Researcher: The target is an integrase arm-type DNA-binding domain-containing protein from an unclassified Acinetobacter, possibly just one domain of it.

Target sequence: MFKEDISKFPMADTVLKALETNKAEERINDGDNLYFVIKRDGKKRWEFRYKKPATGKWTFIGLGSYPQVSGKLARQKAMEARNQLSDGIDPKDAKDQQKQDQIQQSSGEFLFQKLAEEYCVNKTWTNDTRMRNEGALRNHVYPLMGSRDYRTIKKVEWLDLFKTVQKKLHPKTKKPIVEMGQRVCALCRDIYDLAEVTGRVDQNPVLIFISILKSM

The starting binder is a 92-residue minibinder: MDAERFRELVRALIEGRLSPEAVSEDEMLAFLRIVLENPGDPEINFGLYAFFTAAERGMGPEERRRFRARQRRARRAVQREVERARRRAARR

The predicted pose of the binder on its target:
């Protein structure tokens, strides 16, 4: 079915599915600047075209691929974009801001590494002890846990990390470095105690693992 | 409790110059309020941690668990009071 064969708008789903083109790309206005875009290879997508409020220049925003975005859903998305425009909001900027808000919500307020740094900076360790403890966290904990939200890391994930650290072989002796696993477990326990007593978590998830690791 | 007394208590606890027994129950409740009113301050947060660590010294696991459960209840009660006070201030 080709563009010239369309008899009714908005286009029914059976029409959208059957449409094809001999051109590299073809655009069909489904109403009020909602465009259905068809490529020669059979790929199909939705675009909404509008004037930017700030510049008056024509632009577009992609609304998704067909059939993942149906004709009904594409028309709903276009209506939302028109409502944004009537409020003086650029639909492209609104989409970019929503993406930035999601990045900011994940961006560090609850990172385990930030909690650990808060703990370490206030300790009265000697320089040698500080370097050893912070090095242990950097080398063995932060690669897996540093960028995680400390409120969401399950007890079993902590136990698996400590067991893994405890099983690492010393390059010279070829024996497991059991004391490193116990050391990072004690550090993580103390870091979580800071979070628990200040109400940032309800309970310390690592409290009991020291005795378990020693029995291994 | 005024802000200067609170800062001195925090410093003394961190440096090991003050035992928890020297802090009255009324001072402890005011301390919890200050911590809850300043949730992003790392030195104030660590002061509360240092206090609990010192108070828990010598406790067995069961006694420590009960102590922490009691403190969680007290913290939640103070938190509700702080939030109610904030809502009243916002209406003015």
């Amino acid at each position: 079915m080709f563009k010239e064969d369309i008899s009714k708008f908005p286009m029914a789903d059976t029409v959208l599915k059957a449409l094809e083109t001999n051109k590299a790309e073809e655009r069909i206005n489904d109403g009020d600047n909602l465009y259905f875009v068809i490529k020669r290879d059979g790929k199909k997508r939705w675009e909404f075209r509008y004037k930017k409020p700030a510049t008056g220049k024509w632009t577009f925003i992609g609304l998704g691929s067909y059939p993942q975005v149906s004709g009904k859903l594409a028309r709903q998305k276009a209506m939302e974009a028109r409502n944004q425009l009537s409020d003086g909001i650029d639909p492209k900027d609104a989409k970019d801001q929503q993406k930035q808000d999601q990045i900011q919500q994940s961006s560090g307020e609850f990172l385990f590494q930030k909690l650990a740094e808060e703990y370490c900076v206030n300790k009265t360790w000697t320089n040698d002890t500080r370097m050893r403890n912070e090095g242990a966290l950097r080398n063995h904990v932060y690669p897996l846990m540093g960028s995680r939200d400390y409120r969401t890391i399950k007890k079993v994930e902590w136990l698996d990390l400590f067991k893994t650290v405890q099983k690492k072989l010393h390059p010279k002796t070829k024996k497991p470095i059991v004391e490193m696993g116990q050391r990072v477990c004690a550090l993580c326990r103390d870091i979580y105690d800071l979070a628990e007593v200040t109400g940032r978590v309800d309970q310390n998830p690592v409290l009991i693992f020291i005795s378990i690791l020693k029995s291994m | 409790m005024d802000a200067e007394r609170f800062r001195e208590l925090v410093r003394a606890l961190i440096e090991g110059r003050l035992s928890p027994e020297a802090v009255s129950e009324d001072e402890m409740l005011a301390f919890l309020r200050i911590v809850l009113e300043n949730p992003g301050d790392p030195e104030i947060n660590f002061g509360l941690y240092a206090f609990f660590t010192a108070a828990e010294r010598g406790m067995g696991p069961e006694e420590r668990r009960r102590f922490r459960a009691r403190q969680r209840r007290a913290r939640r009660a103070v938190q509700r009071e702080v939030e109610r006070a904030r809502r009243r201030a916002a209406r003015r």

Where does it sit?

Modeller: On a mostly helical site comprising target residues Glu118 to Lys123 and a stretch from Asp190 to Leu207. All structures and outcomes here come from structure prediction, with no measurement of binding. Each round compares an edit with the parent, the best design so far.

Researcher: The first edit is F46I. Phe46, in the binder's third helix, rests against the target's Tyr119, Asn122 and Lys123. What happens?

Modeller: The predicted effect is strongly negative. Ile46 keeps Asn122 and reaches Leu194, but loses Tyr119 and Lys123. A short, branched side chain probably cannot cover the same surface as the ring.

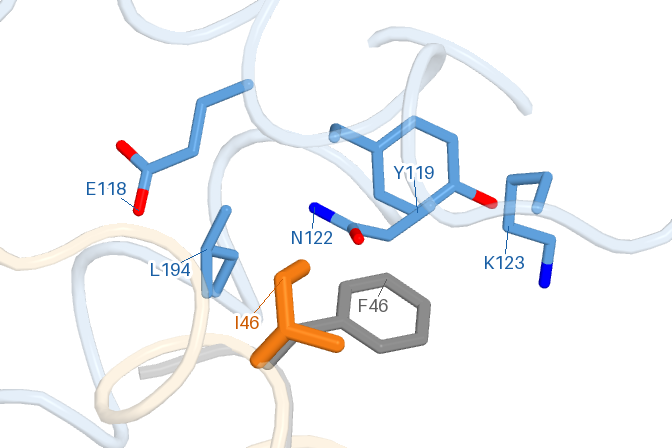
F46I near target residues Tyr119, Asn122, Lys123 and Leu194, with the old side chain gray, the new one orange and the target's residues blue. Each close-up shows one of several predicted models, with close polar atoms joined by dashes; the text goes by what most predictions agree on, which may be fewer bonds.

Researcher: On the same helix, Tyr49 lies against the target's Tyr119, Asp193 and Leu194. How does Y49I fare?

Modeller: It is expected to be a much weaker binder. The model cannot place it reliably, so there are no new contacts to interpret. Hydrophobicity alone seems insufficient here.

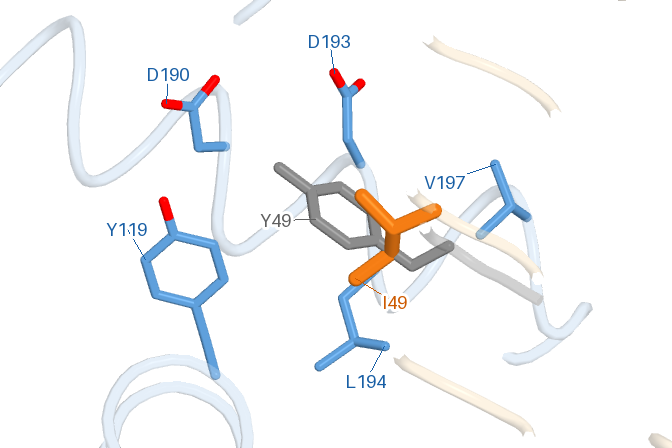
Y49I, with target residues Tyr119, Asp193 and Leu194.

Researcher: Pro42, also in helix 3, touches the target's Glu118. What about P42L?

Modeller: It underperforms badly in silico. Leu42 still touches Glu118, so the contacts don't explain the drop. A larger nonpolar group may be ill suited to lying beside a carboxylate.

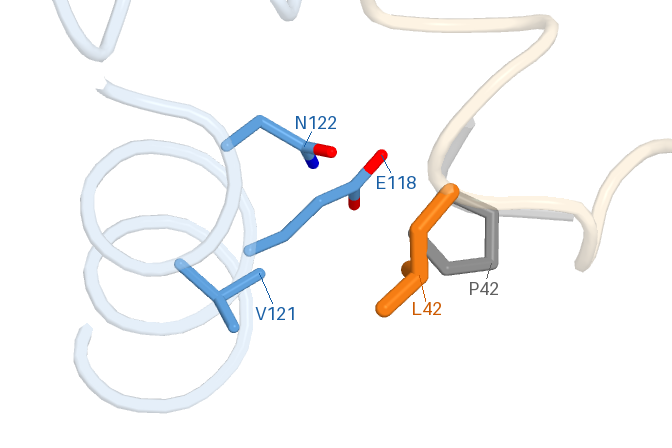
P42L near target residues Glu118, Val121 and Asn122, with the old binder superimposed on the new pose.

Researcher: Y49Q puts an amide where the ring meets Tyr119, Asp193 and Leu194. And the result?

Modeller: The predicted effect is negative. Gln49 hydrogen-bonds to the target's Asp193 and the backbone of Asp190, and touches Leu194 and Val197. But it misses Tyr119, and the binder's Phe46 loses Tyr119 and Lys123. The hydrogen bonds apparently make up only partly for the lost packing.

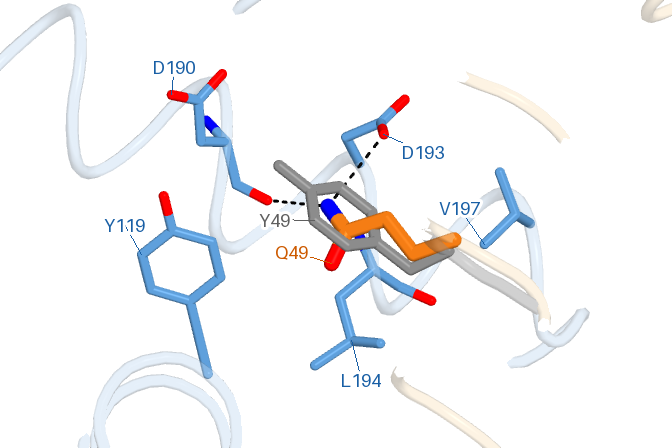
Y49Q, with target residues Tyr119, Asp190, Asp193, Leu194 and Val197.

Researcher: In the binder's fourth helix, Arg75 leans on the target's Gly199. What does R75H do?

Modeller: The predicted effect is neutral, so the parent stays. His75 only grazes the target's Val197, Thr198 and Gly199. In this parent, the arginine's contact seems to contribute little.

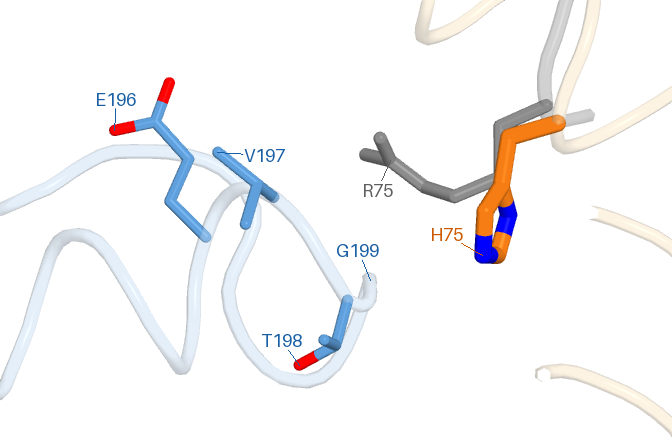
R75H beside target residues Glu196 to Gly199.

Researcher: F46S swaps the ring touching Tyr119, Asn122 and Lys123 for a small polar group. How does it compare?

Modeller: A far weaker binder is expected. Ser46 retains only Asn122, although the binder's Arg72 picks up the target's Asp202. Like isoleucine, serine misses Tyr119 and Lys123, suggesting that the ring's reach matters.

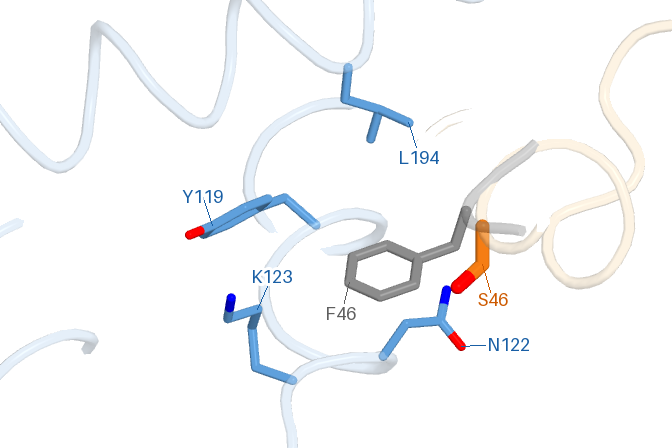
F46S, with target residues Tyr119, Asn122, Lys123 and Leu194.

Researcher: Arg64, in helix 4, just brushes the target's Leu207. What comes of R64Y?

Modeller: In silico it underperforms by a wide margin, and its pose is uncertain. That faint original contact doesn't explain the loss. Positive charge may be useful near this acidic part of the target.

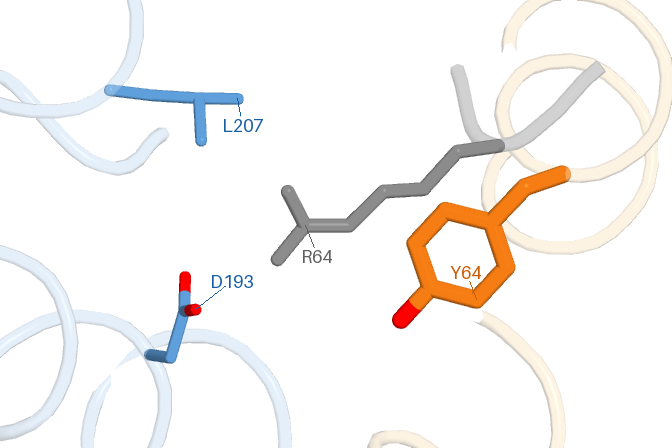
R64Y, with target residues Asp193 and Leu207.

Researcher: And Y49D, an acid in place of the ring against Tyr119, Asp193 and Leu194?

Modeller: The predicted effect is severely negative, with no dependable placement of the binder. Aspartate gives up the aromatic surface and would probably be repelled by the target's Asp190 and Asp193.

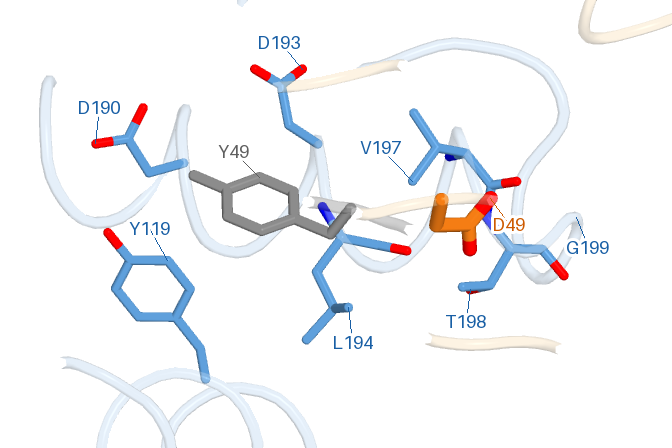
Y49D near target residues Tyr119, Asp190, Asp193 and Leu194, with the variant superimposed on the earlier pose.

Researcher: P42Q replaces the proline touching Glu118 with glutamine. How does that go?

Modeller: It outperforms the parent in silico and takes its place. Gln42 keeps the Glu118 contact and hydrogen-bonds to the target's Asn122. Elsewhere, the binder's Val35 meets Thr198, Arg72 meets Gln203, and Arg75 hydrogen-bonds to the backbone of Glu196. Since leucine fares poorly here, the polar amide probably matters more than removing proline.

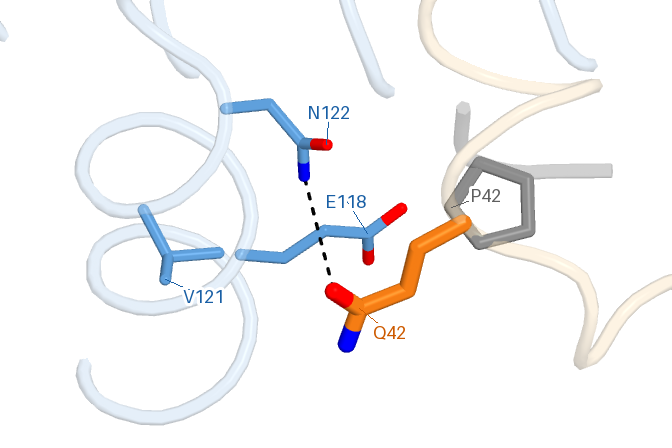
P42Q, with target residues Glu118, Val121 and Asn122.

Researcher: Leu36, in the binder's second helix, makes glancing contact with the target's Thr198. What about L36F?

Modeller: This is expected to be a stronger binder, and the parent now carries both P42Q and L36F. Phe36 settles against Thr198, the larger ring plausibly closing a gap. The binder's Leu48 also gains Val197 and Arg72 gains Asp202, while Arg75 trades Gly199 for a salt bridge with Glu196.

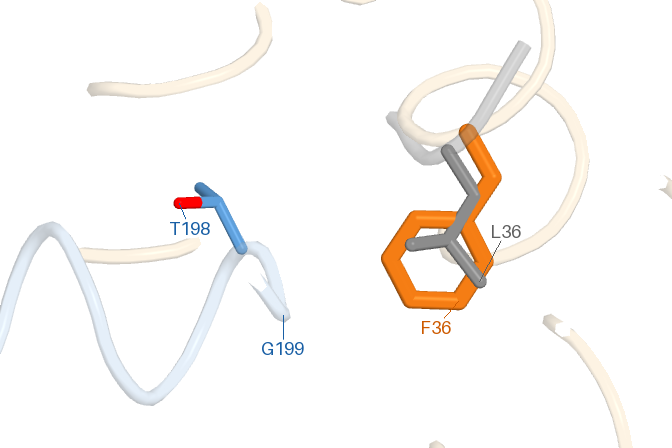
L36F near target residues Thr198 and Gly199, with the old binder superimposed on the new pose.

Researcher: Tyr49 still contacts Tyr119, Asp193 and Leu194. How does Y49V do in this parent?

Modeller: It underperforms heavily in silico. Val49 reaches only Leu194 and Val197. The binder's Gln42 gains a hydrogen bond to Glu118, but Phe46 trades Lys123 for Leu194, and Leu48 loses Thr198. Taken together, the edits at 49 suggest that a large ring is needed to span Tyr119 and the helix bearing Leu194.

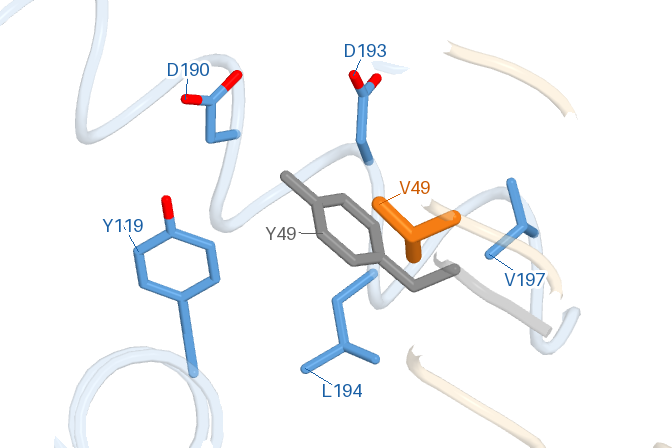
Y49V, with target residues Tyr119, Asp193, Leu194 and Val197.

Researcher: Arg66, in helix 4, has no lasting contact with the target. Does R66A matter?

Modeller: It performs about level with the parent in silico and is not kept. Ala66 doesn't engage the target either, which likely explains the tolerance.

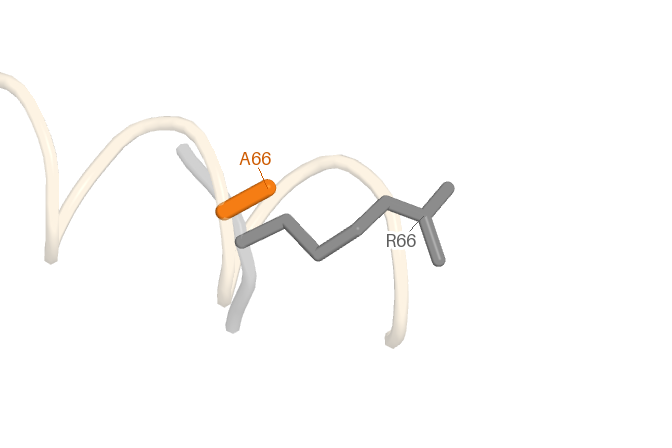
R66A, with no target residue close enough to draw.

Researcher: Further along that helix, Arg76 forms a salt bridge with the target's Asp202. What about R76H?

Modeller: The predicted effect is negligible, and the parent stands. His76 hydrogen-bonds to Asp202, while the binder's Arg72 loses its salt bridge with Glu196. A polar partner for Asp202 may be enough.

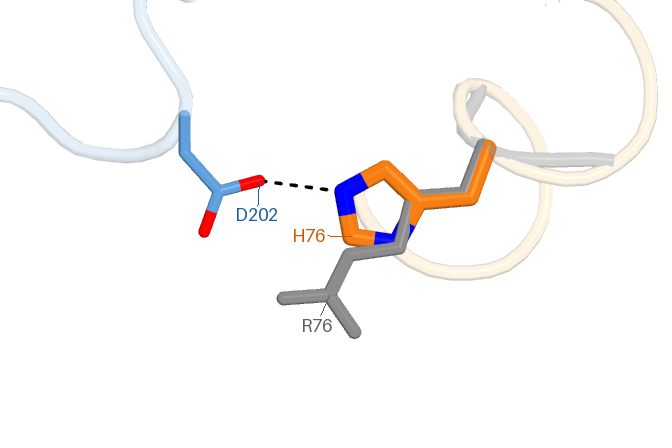
R76H beside target residue Asp202, with the old binder superimposed on the new pose.

Researcher: Leu32, in helix 2, skims the target's Val197. What does L32F give?

Modeller: A weaker binder, by prediction. Phe32 still only skims Val197. The binder's Arg75 regains Gly199, but Asn45 loses its hydrogen bond to Glu118, and Arg68 loses both its Glu196 salt bridge and its Leu207 contact. The added bulk may shift the binder without adding useful packing.

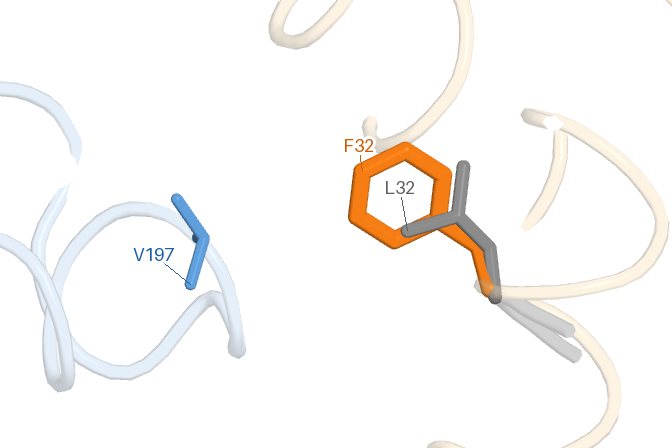
L32F beside target residue Val197.

Researcher: The binder's Arg75 now salt-bridges with Glu196, hydrogen-bonds to the backbones of Glu196 and Asp202, and lies against Glu196 and Val197. How does R75Y fare?

Modeller: Its predicted effect is sharply negative. Tyr75 makes only a faint contact with Thr198. The binder's Tyr49, Arg68 and Arg72 gain contacts, but Val35 loses Thr198, Leu48 loses Val197 and Arg68 loses Leu207. Tyrosine probably cannot replace the charged network. Histidine's neutral result comes from a parent lacking that network, so the two edits aren't directly comparable.

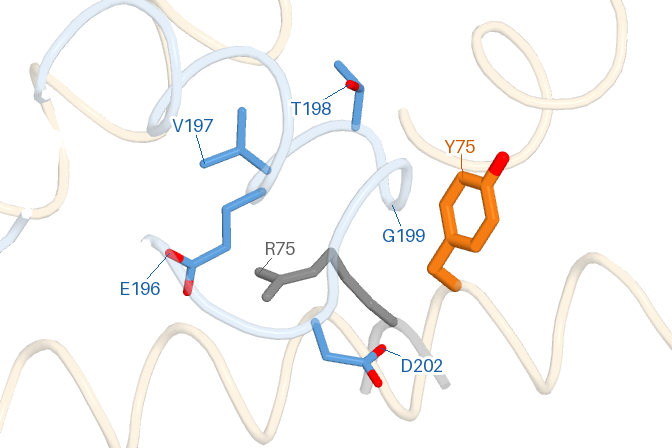
R75Y, with target residues Glu196 to Gly199 and Asp202.

Researcher: Next is R80A, in helix 4, where Arg80 holds no stable contact with the target.

Modeller: Expected binding is essentially unchanged, so the edit is left behind. Ala80 also stays off the target. The binder's Arg72 loses its Glu196 salt bridge, which, as with R76H, seems dispensable.

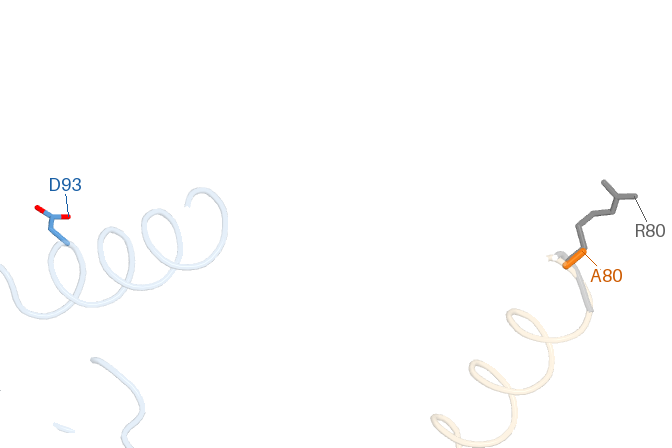
R80A, with target residue Asp93.

Researcher: And E83Q? Glu83, on the same helix, has no persistent partner on the target.

Modeller: It ties with the parent in silico and isn't adopted. Gln83 finds no partner either, so the charge here probably has little bearing on the interface.

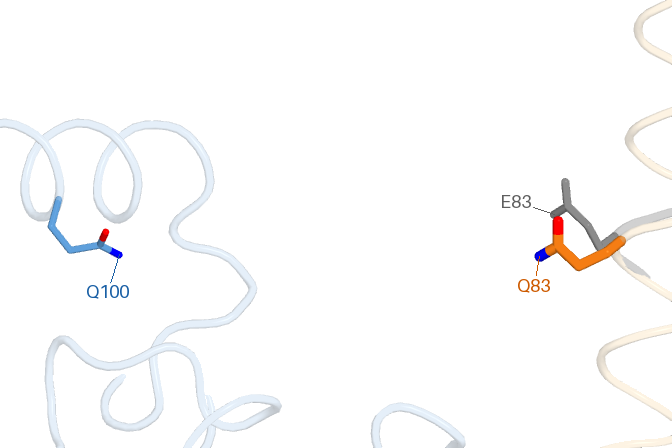
E83Q, with target residue Gln100.

Researcher: Which design comes out best overall?

Modeller: The one carrying P42Q and L36F. It is expected to be a much stronger binder than the start, and its interface is predicted with confidence.

Its sequence: MDAERFRELVRALIEGRLSPEAVSEDEMLAFLRIVFENPGDQEINFGLYAFFTAAERGMGPEERRRFRARQRRARRAVQREVERARRRAARR

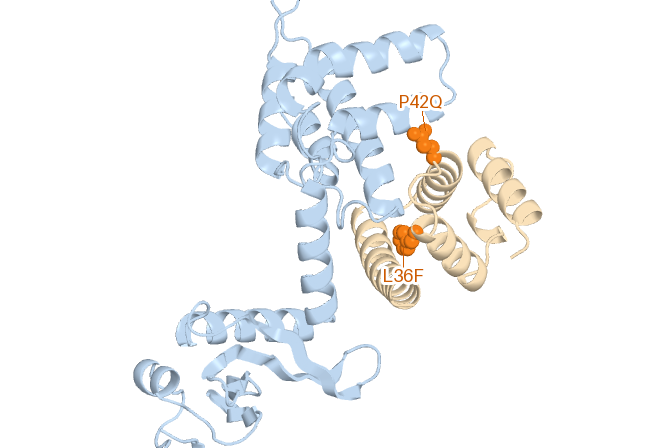
The final complex, with the target pale blue, the binder pale orange and the side chains that differ from the start as orange spheres.

Researcher: So what does this target want from a binder?

Modeller: The predictions favor aromatic rings at the centre of helix 3: Phe46 against the target's Tyr119, Asn122 and Lys123, and Tyr49 against Tyr119, Asp193 and Leu194. Beside them, they favor an amide at 42 that can hydrogen-bond to Asn122, and a phenylalanine at 36 against Thr198. The binder's Val35, Asn45, Leu48 and Phe52 complete the cover over Val197 and Thr198, though no edit probes them.

Along helix 4, the predictions favor arginines facing the target's acidic Asp193, Glu196 and Asp202, notably Arg75 once its network forms. Arg68 and Arg72 also form salt bridges but are untested. Position 76 accepts histidine, and 66, 80 and 83 tolerate the edits tried. They argue against smaller side chains at 46 or 49, whether polar or nonpolar, leucine at 42, phenylalanine at 32, and tyrosine at 64 or 75.